Student: How does this 66-residue minibinder sit on its target, small ribosomal subunit protein bS6 from Nitrospirota?

Target sequence: MKLYESLCILRPVQAETENERVIEKMKEVLSQAGANILKLDNSGKKKLAYDIQHERKGTYITVQFEGPPTVVFELERFQRMEDQVMKFMTVRLNPSDLVAVGEASVEEAEDGGIQ

Starting binder: GLEIYDSNNGTTPVDKFSREELEIVIEELRYIIRMYEGMPDSEDTRKTVRIYKRALRAVIRVYRAQ

A model of the two together, with the target as the first chain:
Amino acid sequence: MKLYESLCILRPVQAETENERVIEKMKEVLSQAGANILKLDNSGKKKLAYDIQHERKGTYITVQFEGPPTVVFELERFQRMEDQVMKFMTVRLNPSDLVAVGEASVEEAEDGGIQ
Amino acid sequence: GLEIYDSNNGTTPVDKFSREELEIVIEELRYIIRMYEGMPDSEDTRKTVRIYKRALRAVIRVYRAQ
């Protein structure tokens, strides 16, 4: 079991129900592939720093999950086929990434993660 | 090991990426970091920035090793 965060950026839509449909399908894909969802955040419509596919805004969805590496393939297969997803990226997490950013970890050394 | 999966490169771990693919990932990570740093400060935003800065440093190390 490994920790991951997936970021995806959805096309700006007028009805939030379209975003909710994508989110629920993503949860279904993760669950059926054997992942435990730890956190899902819908940041809402945000201004992009750069245009993506001629869009100046997008809806940012992040999901943190724990599962076998094969879950990432299934998740990204869904994200690639979903027309509402403009961009996606999945990053492997260390357990320390789930800890609050505080003074106790103010100078976390660059060591390529915990291996 | 480092595992970054990107929409441009499917499901291949980043340590198998070409030089050009790594440049794309670096640019995308910098973009994501800049966007989150422009958002209202919060514990969640700070965690997200930390995560992607760590990922960016790791990708840069792979890139420079080529």

Tutor: Structures and binding verdicts alike are computed predictions, not measurements. The binder's strand pairs with a target strand, backbone to backbone, at target F88, T90 and R92. Its first helix lies against target L7, A49, Y60 and M89, while its second reaches target E5, K39 and the stretch around D97. Each candidate modifies the best design so far, the incumbent.

Student: Binder A55, in the second helix, just grazes target V91. How would A55L change engagement with the target?

Tutor: It greatly weakens predicted engagement, and no reliable pose emerges. Leucine may need more room than this spot offers.

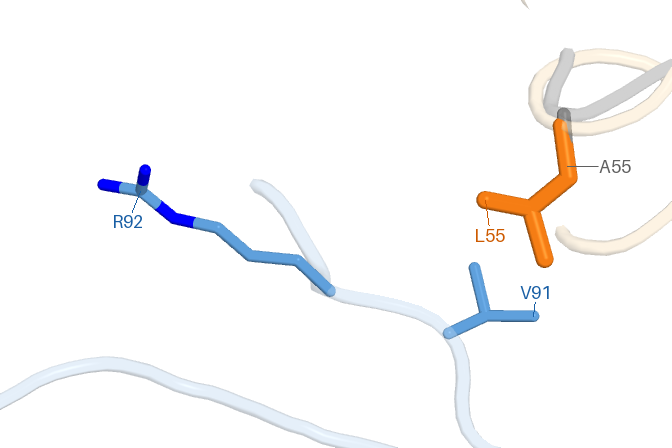
A55L overlaid on the earlier pose near target V91 and R92, with the old side chain gray, the new one orange and target residues blue. These views use one predicted model apiece and draw its polar contacts as dashes; a bond that most other predictions lack is treated as absent in the text.

Student: Binder strand residue I4 rests on target M89, and loop residue T11 on target F73. With I4V and T11P, does the binder become less sticky?

Tutor: Yes, it is predicted to be less sticky. The pose is uncertain, so contacts cannot explain the loss or assign it to either replacement.

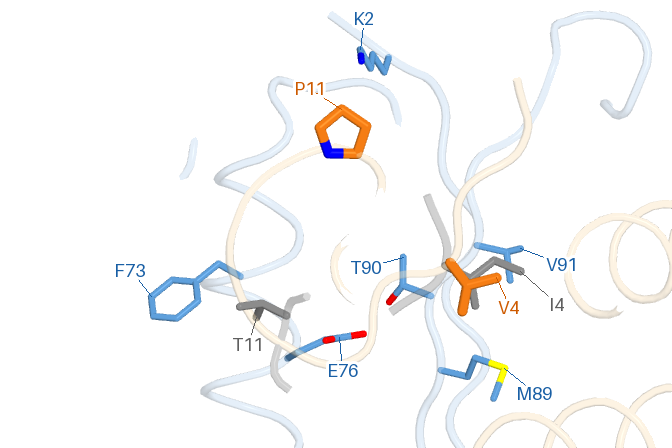
I4V and T11P, with target F73, E76, M89 and V91.

Student: Binder Y5 pairs with target T90 and touches V72, first-helix Y31 meets target A49, and second-helix R61 has no stable partner. Would Y5G, Y31I and R61A bind any differently from the incumbent?

Tutor: Yes, more weakly in the prediction, with no dependable placement. Glycine could cost both ring packing and strand rigidity, though its effect is not isolated.

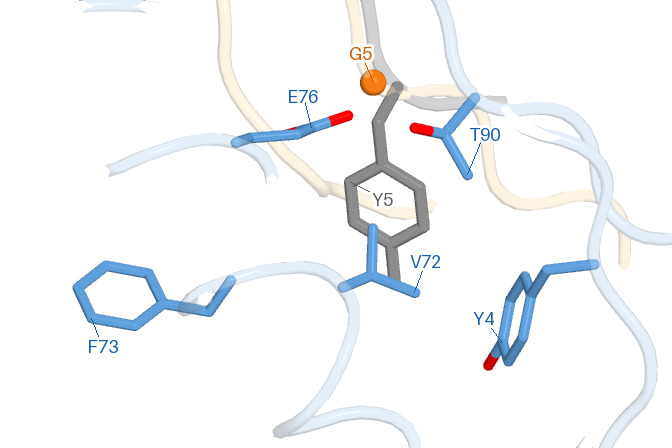
Y5G beside target V72, F73 and T90.

Student: In the binder's second helix, R46 touches target V101, and I51 lies against target L93 and D97. How would R46M with I51Y change engagement?

Tutor: Predicted engagement falls sharply, leaving the pose unresolved. Tyrosine might crowd the space isoleucine fills, but R46M could contribute too.

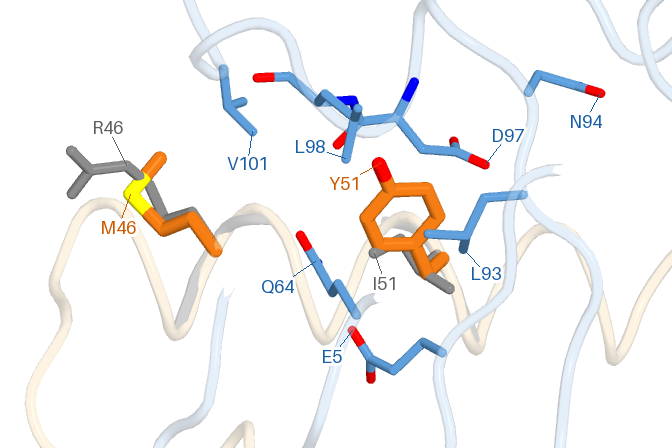
I51Y and R46M overlaid on the earlier pose, with target L93, D97 and V101.

Student: Binder E3 forms a salt bridge with target K2, hydrogen-bonds to Y4 and pairs with R92, while binder R61 has no lasting contact. Do E3Q and R61N make the binder less sticky?

Tutor: Yes, the expected grip is weaker, and no pose is convincing. Glutamine can still hydrogen-bond but lacks the charge that attracts target K2, which may be part of the reason.

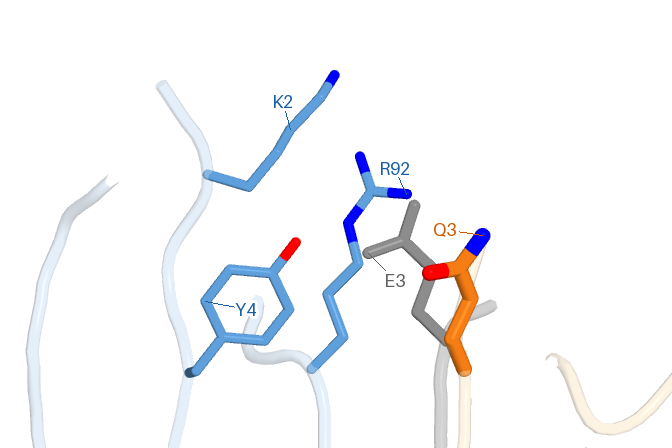
E3Q with target K2, Y4 and R92.

Student: Would I51Q alone, where the binder meets target L93 and D97, make any difference to binding?

Tutor: Yes, predicted binding is far weaker, with no trustworthy pose. Polar glutamine probably covers target L93 poorly. Alongside the tyrosine candidate, this suggests a need for a compact hydrophobic side chain.

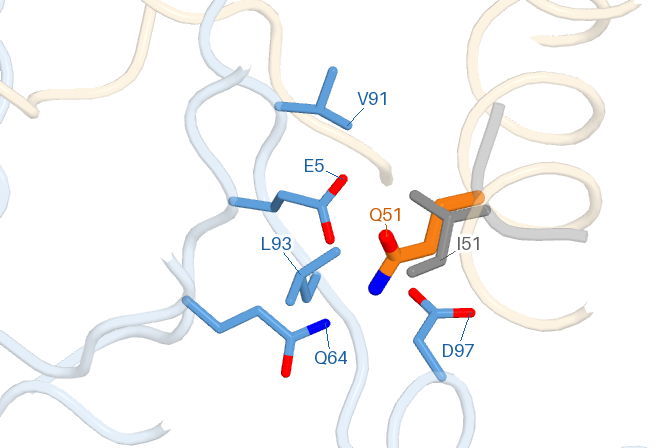
I51Q overlaid on the earlier pose, near target V91, L93 and D97.

Student: Binder I4 touches target M89, while second-helix K47 bonds to the backbone of target L98 and touches A100. What do I4V and K47Q do to engagement?

Tutor: They strengthen predicted engagement, and this becomes the incumbent. Binder V4 touches target M89 and V91. Binder Q47 hydrogen-bonds to target K39, Q64 and the backbone of D97 and L98. An amide both donates and accepts hydrogen bonds, so it may suit a site near target K39 better than another lysine, although either replacement could drive the gain.

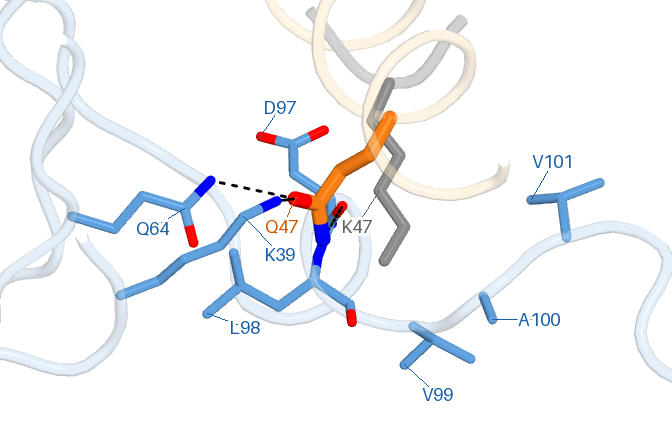
K47Q among target K39, Q64, D97 and L98.

Student: Binder R50, on the same helix, hydrogen-bonds to the backbone of target D97 and V99. Is the binder less sticky with R50F?

Tutor: Yes, less sticky as modelled. Phenylalanine lies against target D97 and A100, and binder Q47 stops packing against target L98. The ring apparently cannot make up for arginine's hydrogen bonds.

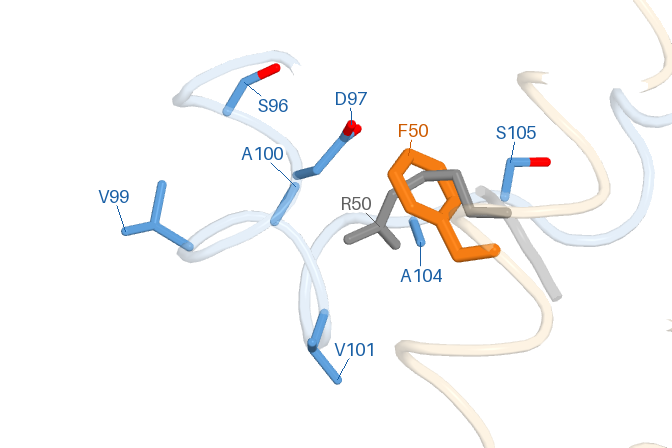
R50F with target D97, V99 and A100.

Student: In the incumbent, Y31 touches target L48 and A49 and bonds to the backbone of target K47 and A49. Would Y31N bind any differently?

Tutor: Yes, it is predicted to bind more strongly, and it is kept. Binder N31 settles against target A49 and Y50. A smaller residue may fit this loop more easily, but the contacts do not clearly explain the gain.

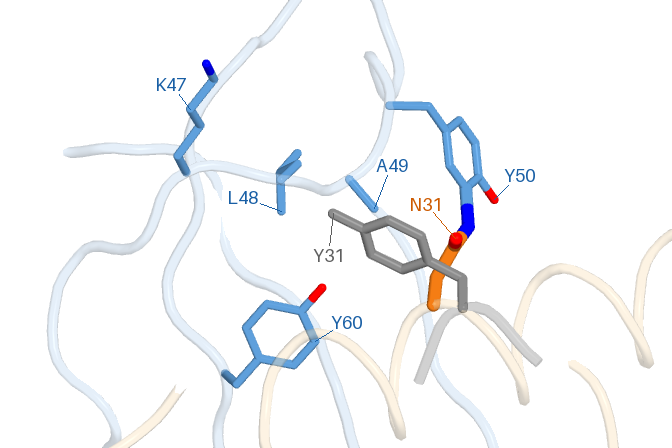
Y31N beside target K47, L48, A49 and Y50.

Student: Binder loop residue G10 skims target E76 and R80, and T11 meets target V72 and F73. Binder Y36, in the first helix, touches target Y60, and I51 covers target L93 and D97. How would G10R, T11Y, Y36F and I51Y change engagement?

Tutor: Computed engagement is much weaker, and the binder has no settled position. Crowding by I51Y is again a suspect, though the other replacements cloud the picture.

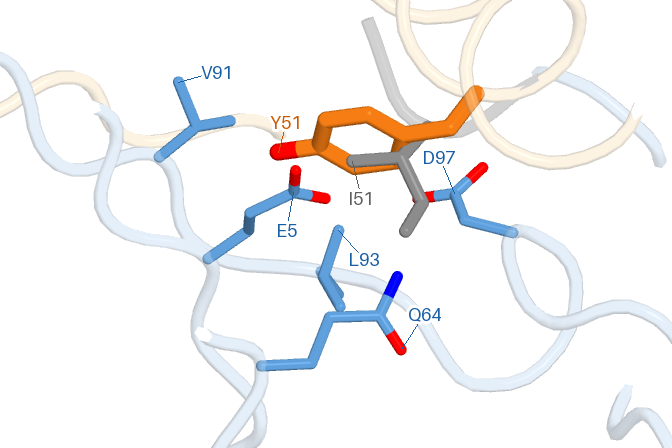
I51Y with target E5, V91, L93 and D97.

Student: Binder Y5 lies on target V72 and T90, N31 on target A49 and Y50, and R50 bonds to the target backbone at D97 and V99. Do Y5S, N31G and R50K reduce stickiness?

Tutor: Yes, predicted stickiness drops steeply, without a credible pose. Serine lacks the ring, glycine tends to loosen helices, and lysine has fewer hydrogen-bonding options than arginine. Any of these could matter.

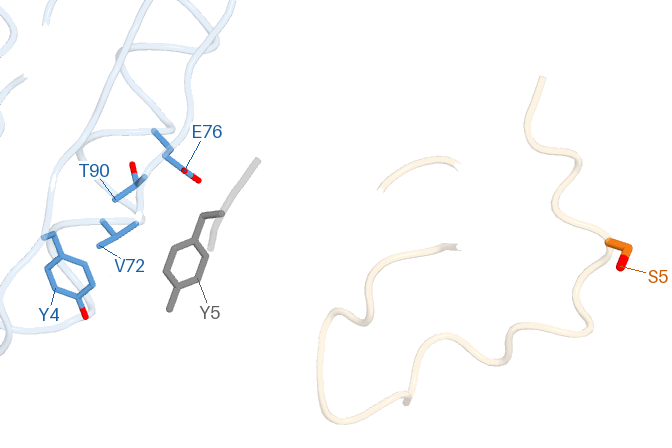
Y5S overlaid on the earlier pose, near target V72, E76 and T90.

Student: Binder S7, just past the strand, touches target F88 and pairs with its backbone. Would S7W bind differently from the incumbent?

Tutor: Yes, more weakly by prediction. The pose shifts, tryptophan rests on target M89 instead, and binder E3 loses its salt bridge to target K2. The bulky ring probably disturbs the strand pairing.

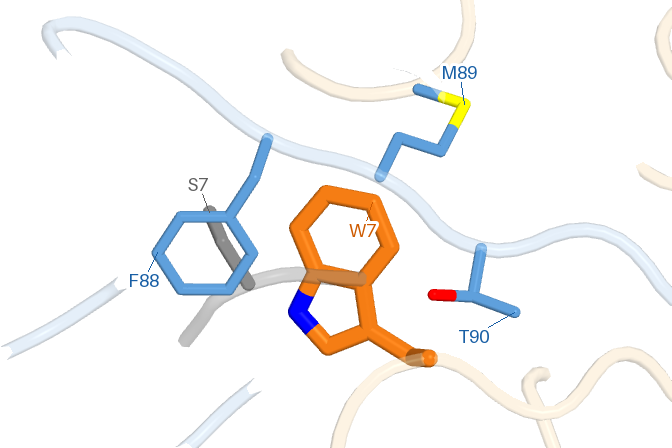
S7W with target F88, M89 and T90, the old binder overlaid on the new pose.

Student: Binder G10 only brushes target E76 and R80. How would G10P affect engagement?

Tutor: It strengthens modelled engagement and joins the incumbent. Proline sits against target F88, binder S7 gains contact with target K87, and the backbone of binder T11 bonds to target E76. Proline may hold the loop in a useful shape while adding nonpolar surface.

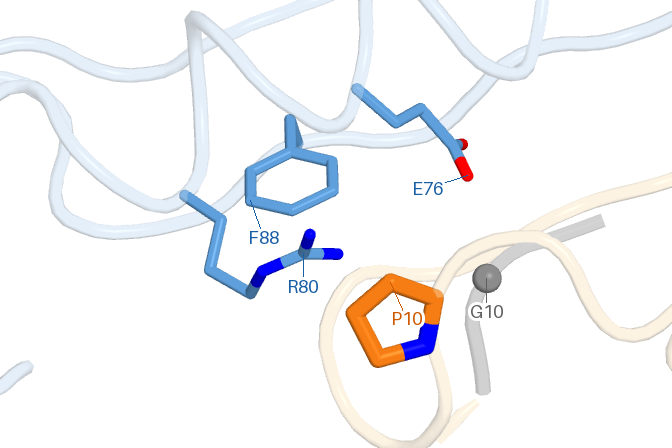
G10P near target E76, R80 and F88.

Student: On the binder's helices, E28 now rests against target K87, D44 forms a salt bridge with target K39, and T48 hardly reaches target E5. With E28N, D44N and T48K, is the binder less sticky?

Tutor: No, it is predicted to be stickier, and all three carry forward. Binder K48 forms a salt bridge with target E5 and a hydrogen bond with target T62. Binder N44 hydrogen-bonds to target K39, while N28 only grazes target K87 and M89. The new charge pair is a plausible contributor, as is removing an acid near target D41, but neither is tested alone.

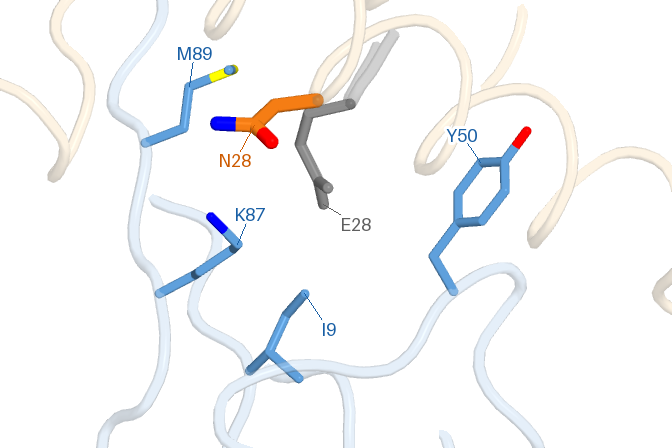
E28N with target Y50, K87 and M89.

Student: Binder N9 in the loop, and E21 and V62 in the helices, have no consistent target contacts. Would N9V, E21Q and V62E alter binding?

Tutor: Yes, predicted binding is far weaker. The backbone of binder V9 bonds to target R80, and nearby residues gain contacts, but binder P10, T11 and N31 lose their holds on target F88, E76 and A49, respectively. The loop may rearrange, though the contacts reveal neither the culprit nor why the loss is so large.

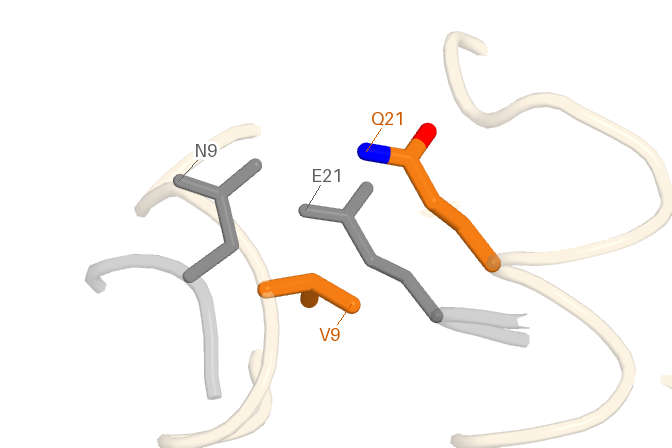
N9V and E21Q, with no target residue close enough to draw.

Student: Binder E3 now bridges to target K2 and R92, and K48 holds target E5 and T62. Binder A55 touches target V91, and second-helix E43 skims target V101. How would E3A, E43Q, K48M and A55T change engagement?

Tutor: They weaken predicted engagement severely, and no pose can be trusted. Removing salt bridges at two separate sites is a likely cause, and threonine may also crowd target V91.

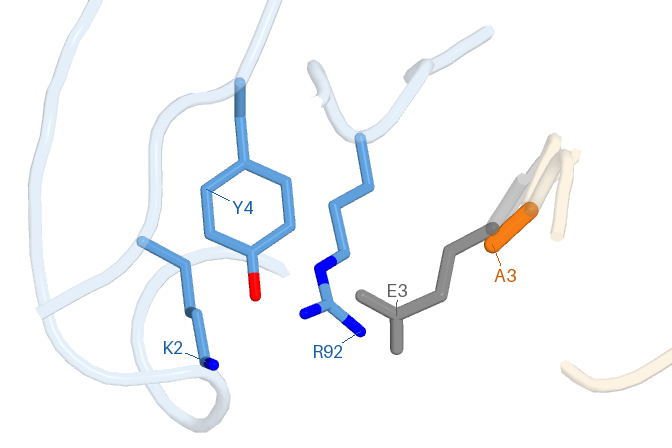
E3A with target K2, Y4 and R92.

Student: On the binder's first helix, E27 brushes target Y50, N31 meets target A49 and Y50, and M35 meets target K46 and Y60. Binder Q47 bonds to target Q64 and the D97 backbone. Do E27M, N31W, M35W and Q47H make it less sticky?

Tutor: Yes, much less sticky in the prediction. Binder W31 keeps the same partners and W35 spreads across target S43, K46, L48, A49 and Y60. However, binder H47 lacks the bond to target Q64, and binder Y52 and A55 lose target M89 and V91. The large rings may gain peripheral contact at the expense of the central fit.

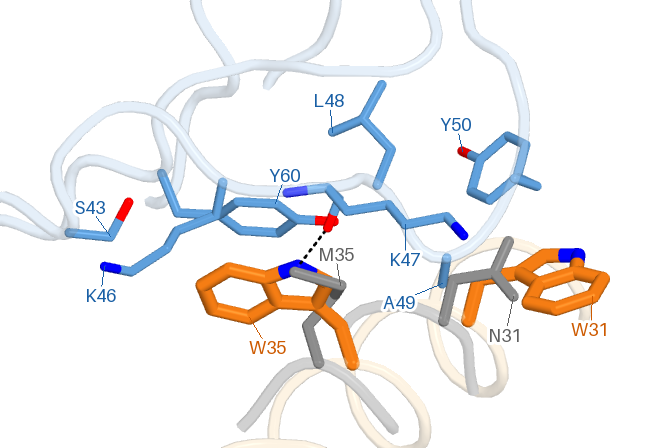
M35W and N31W with target K46, A49, Y50 and Y60.

Student: In the binder's loops, N8 and N9 lack steady partners, T11 touches target F73 and bonds to E76, and M39 grazes target K46. Would N8D, N9V, T11P and M39I bind any differently?

Tutor: Yes, more strongly as computed, making this the incumbent. Binder D8 forms a salt bridge with target K87 and I39 rests on target K46, which may explain the gain. Binder V9 has no stable contact, and P11 only skims target F73. Both appear in earlier losing candidates, so a group's result need not apply to each member.

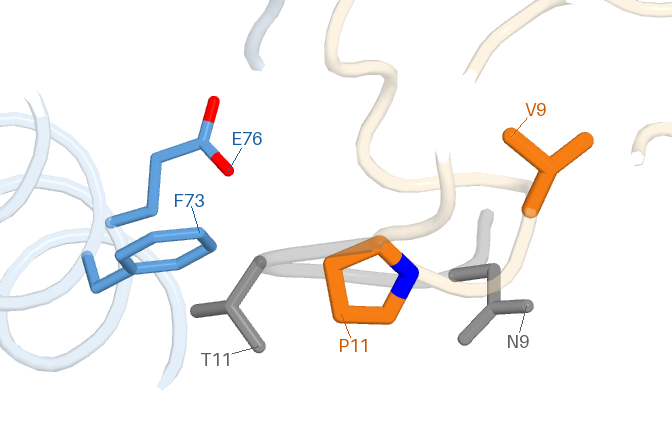
T11P and N9V near target F73 and E76.

Student: Which design is best overall?

Tutor: This incumbent, which has a confidently modelled interface and is predicted to bind far better than the start. It carries I4V, N8D, N9V, G10P, T11P, E28N, Y31N, M39I, D44N, K47Q and T48K.

Final binder: GLEVYDSDVPPTPVDKFSREELEIVIENLRNIIRMYEGIPDSENTRQKVRIYKRALRAVIRVYRAQ

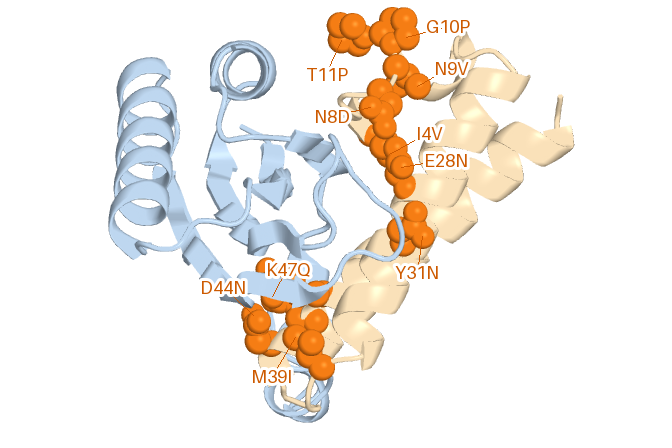
The whole final complex, with the target pale blue, the binder pale orange and side chains that differ from the start as orange spheres.

Student: What does this target want from a binder?

Tutor: The predictions favor a paired strand with an acid at binder position 3 for target K2 and R92, a small branched residue at 4 for target M89 and V91, and an aromatic at 5 for target V72 and F73. In the binder's adjoining loop, they favor a small residue at 7, proline at 10 and possibly an acid at 8 facing target K87.

On the binder's helices, they favor compact hydrophobic I51 against target L93, small A55 against target V91, and asparagine over tyrosine at 31. Around these sit polar side chains: amides at binder positions 44 and 47, lysine at 48 for target E5, and arginine rather than phenylalanine at 50. The evidence is most direct at binder positions 7, 10, 31, 50, 51 and 55, where replacements appear alone.

The predictions discourage bulk at binder positions 7 and 55 and polar glutamine at 51. Less directly, they argue against removing the ring at 5, neutralizing the charges at 3 and 48, or loading the first helix with tryptophans, since more contact need not mean a better fit.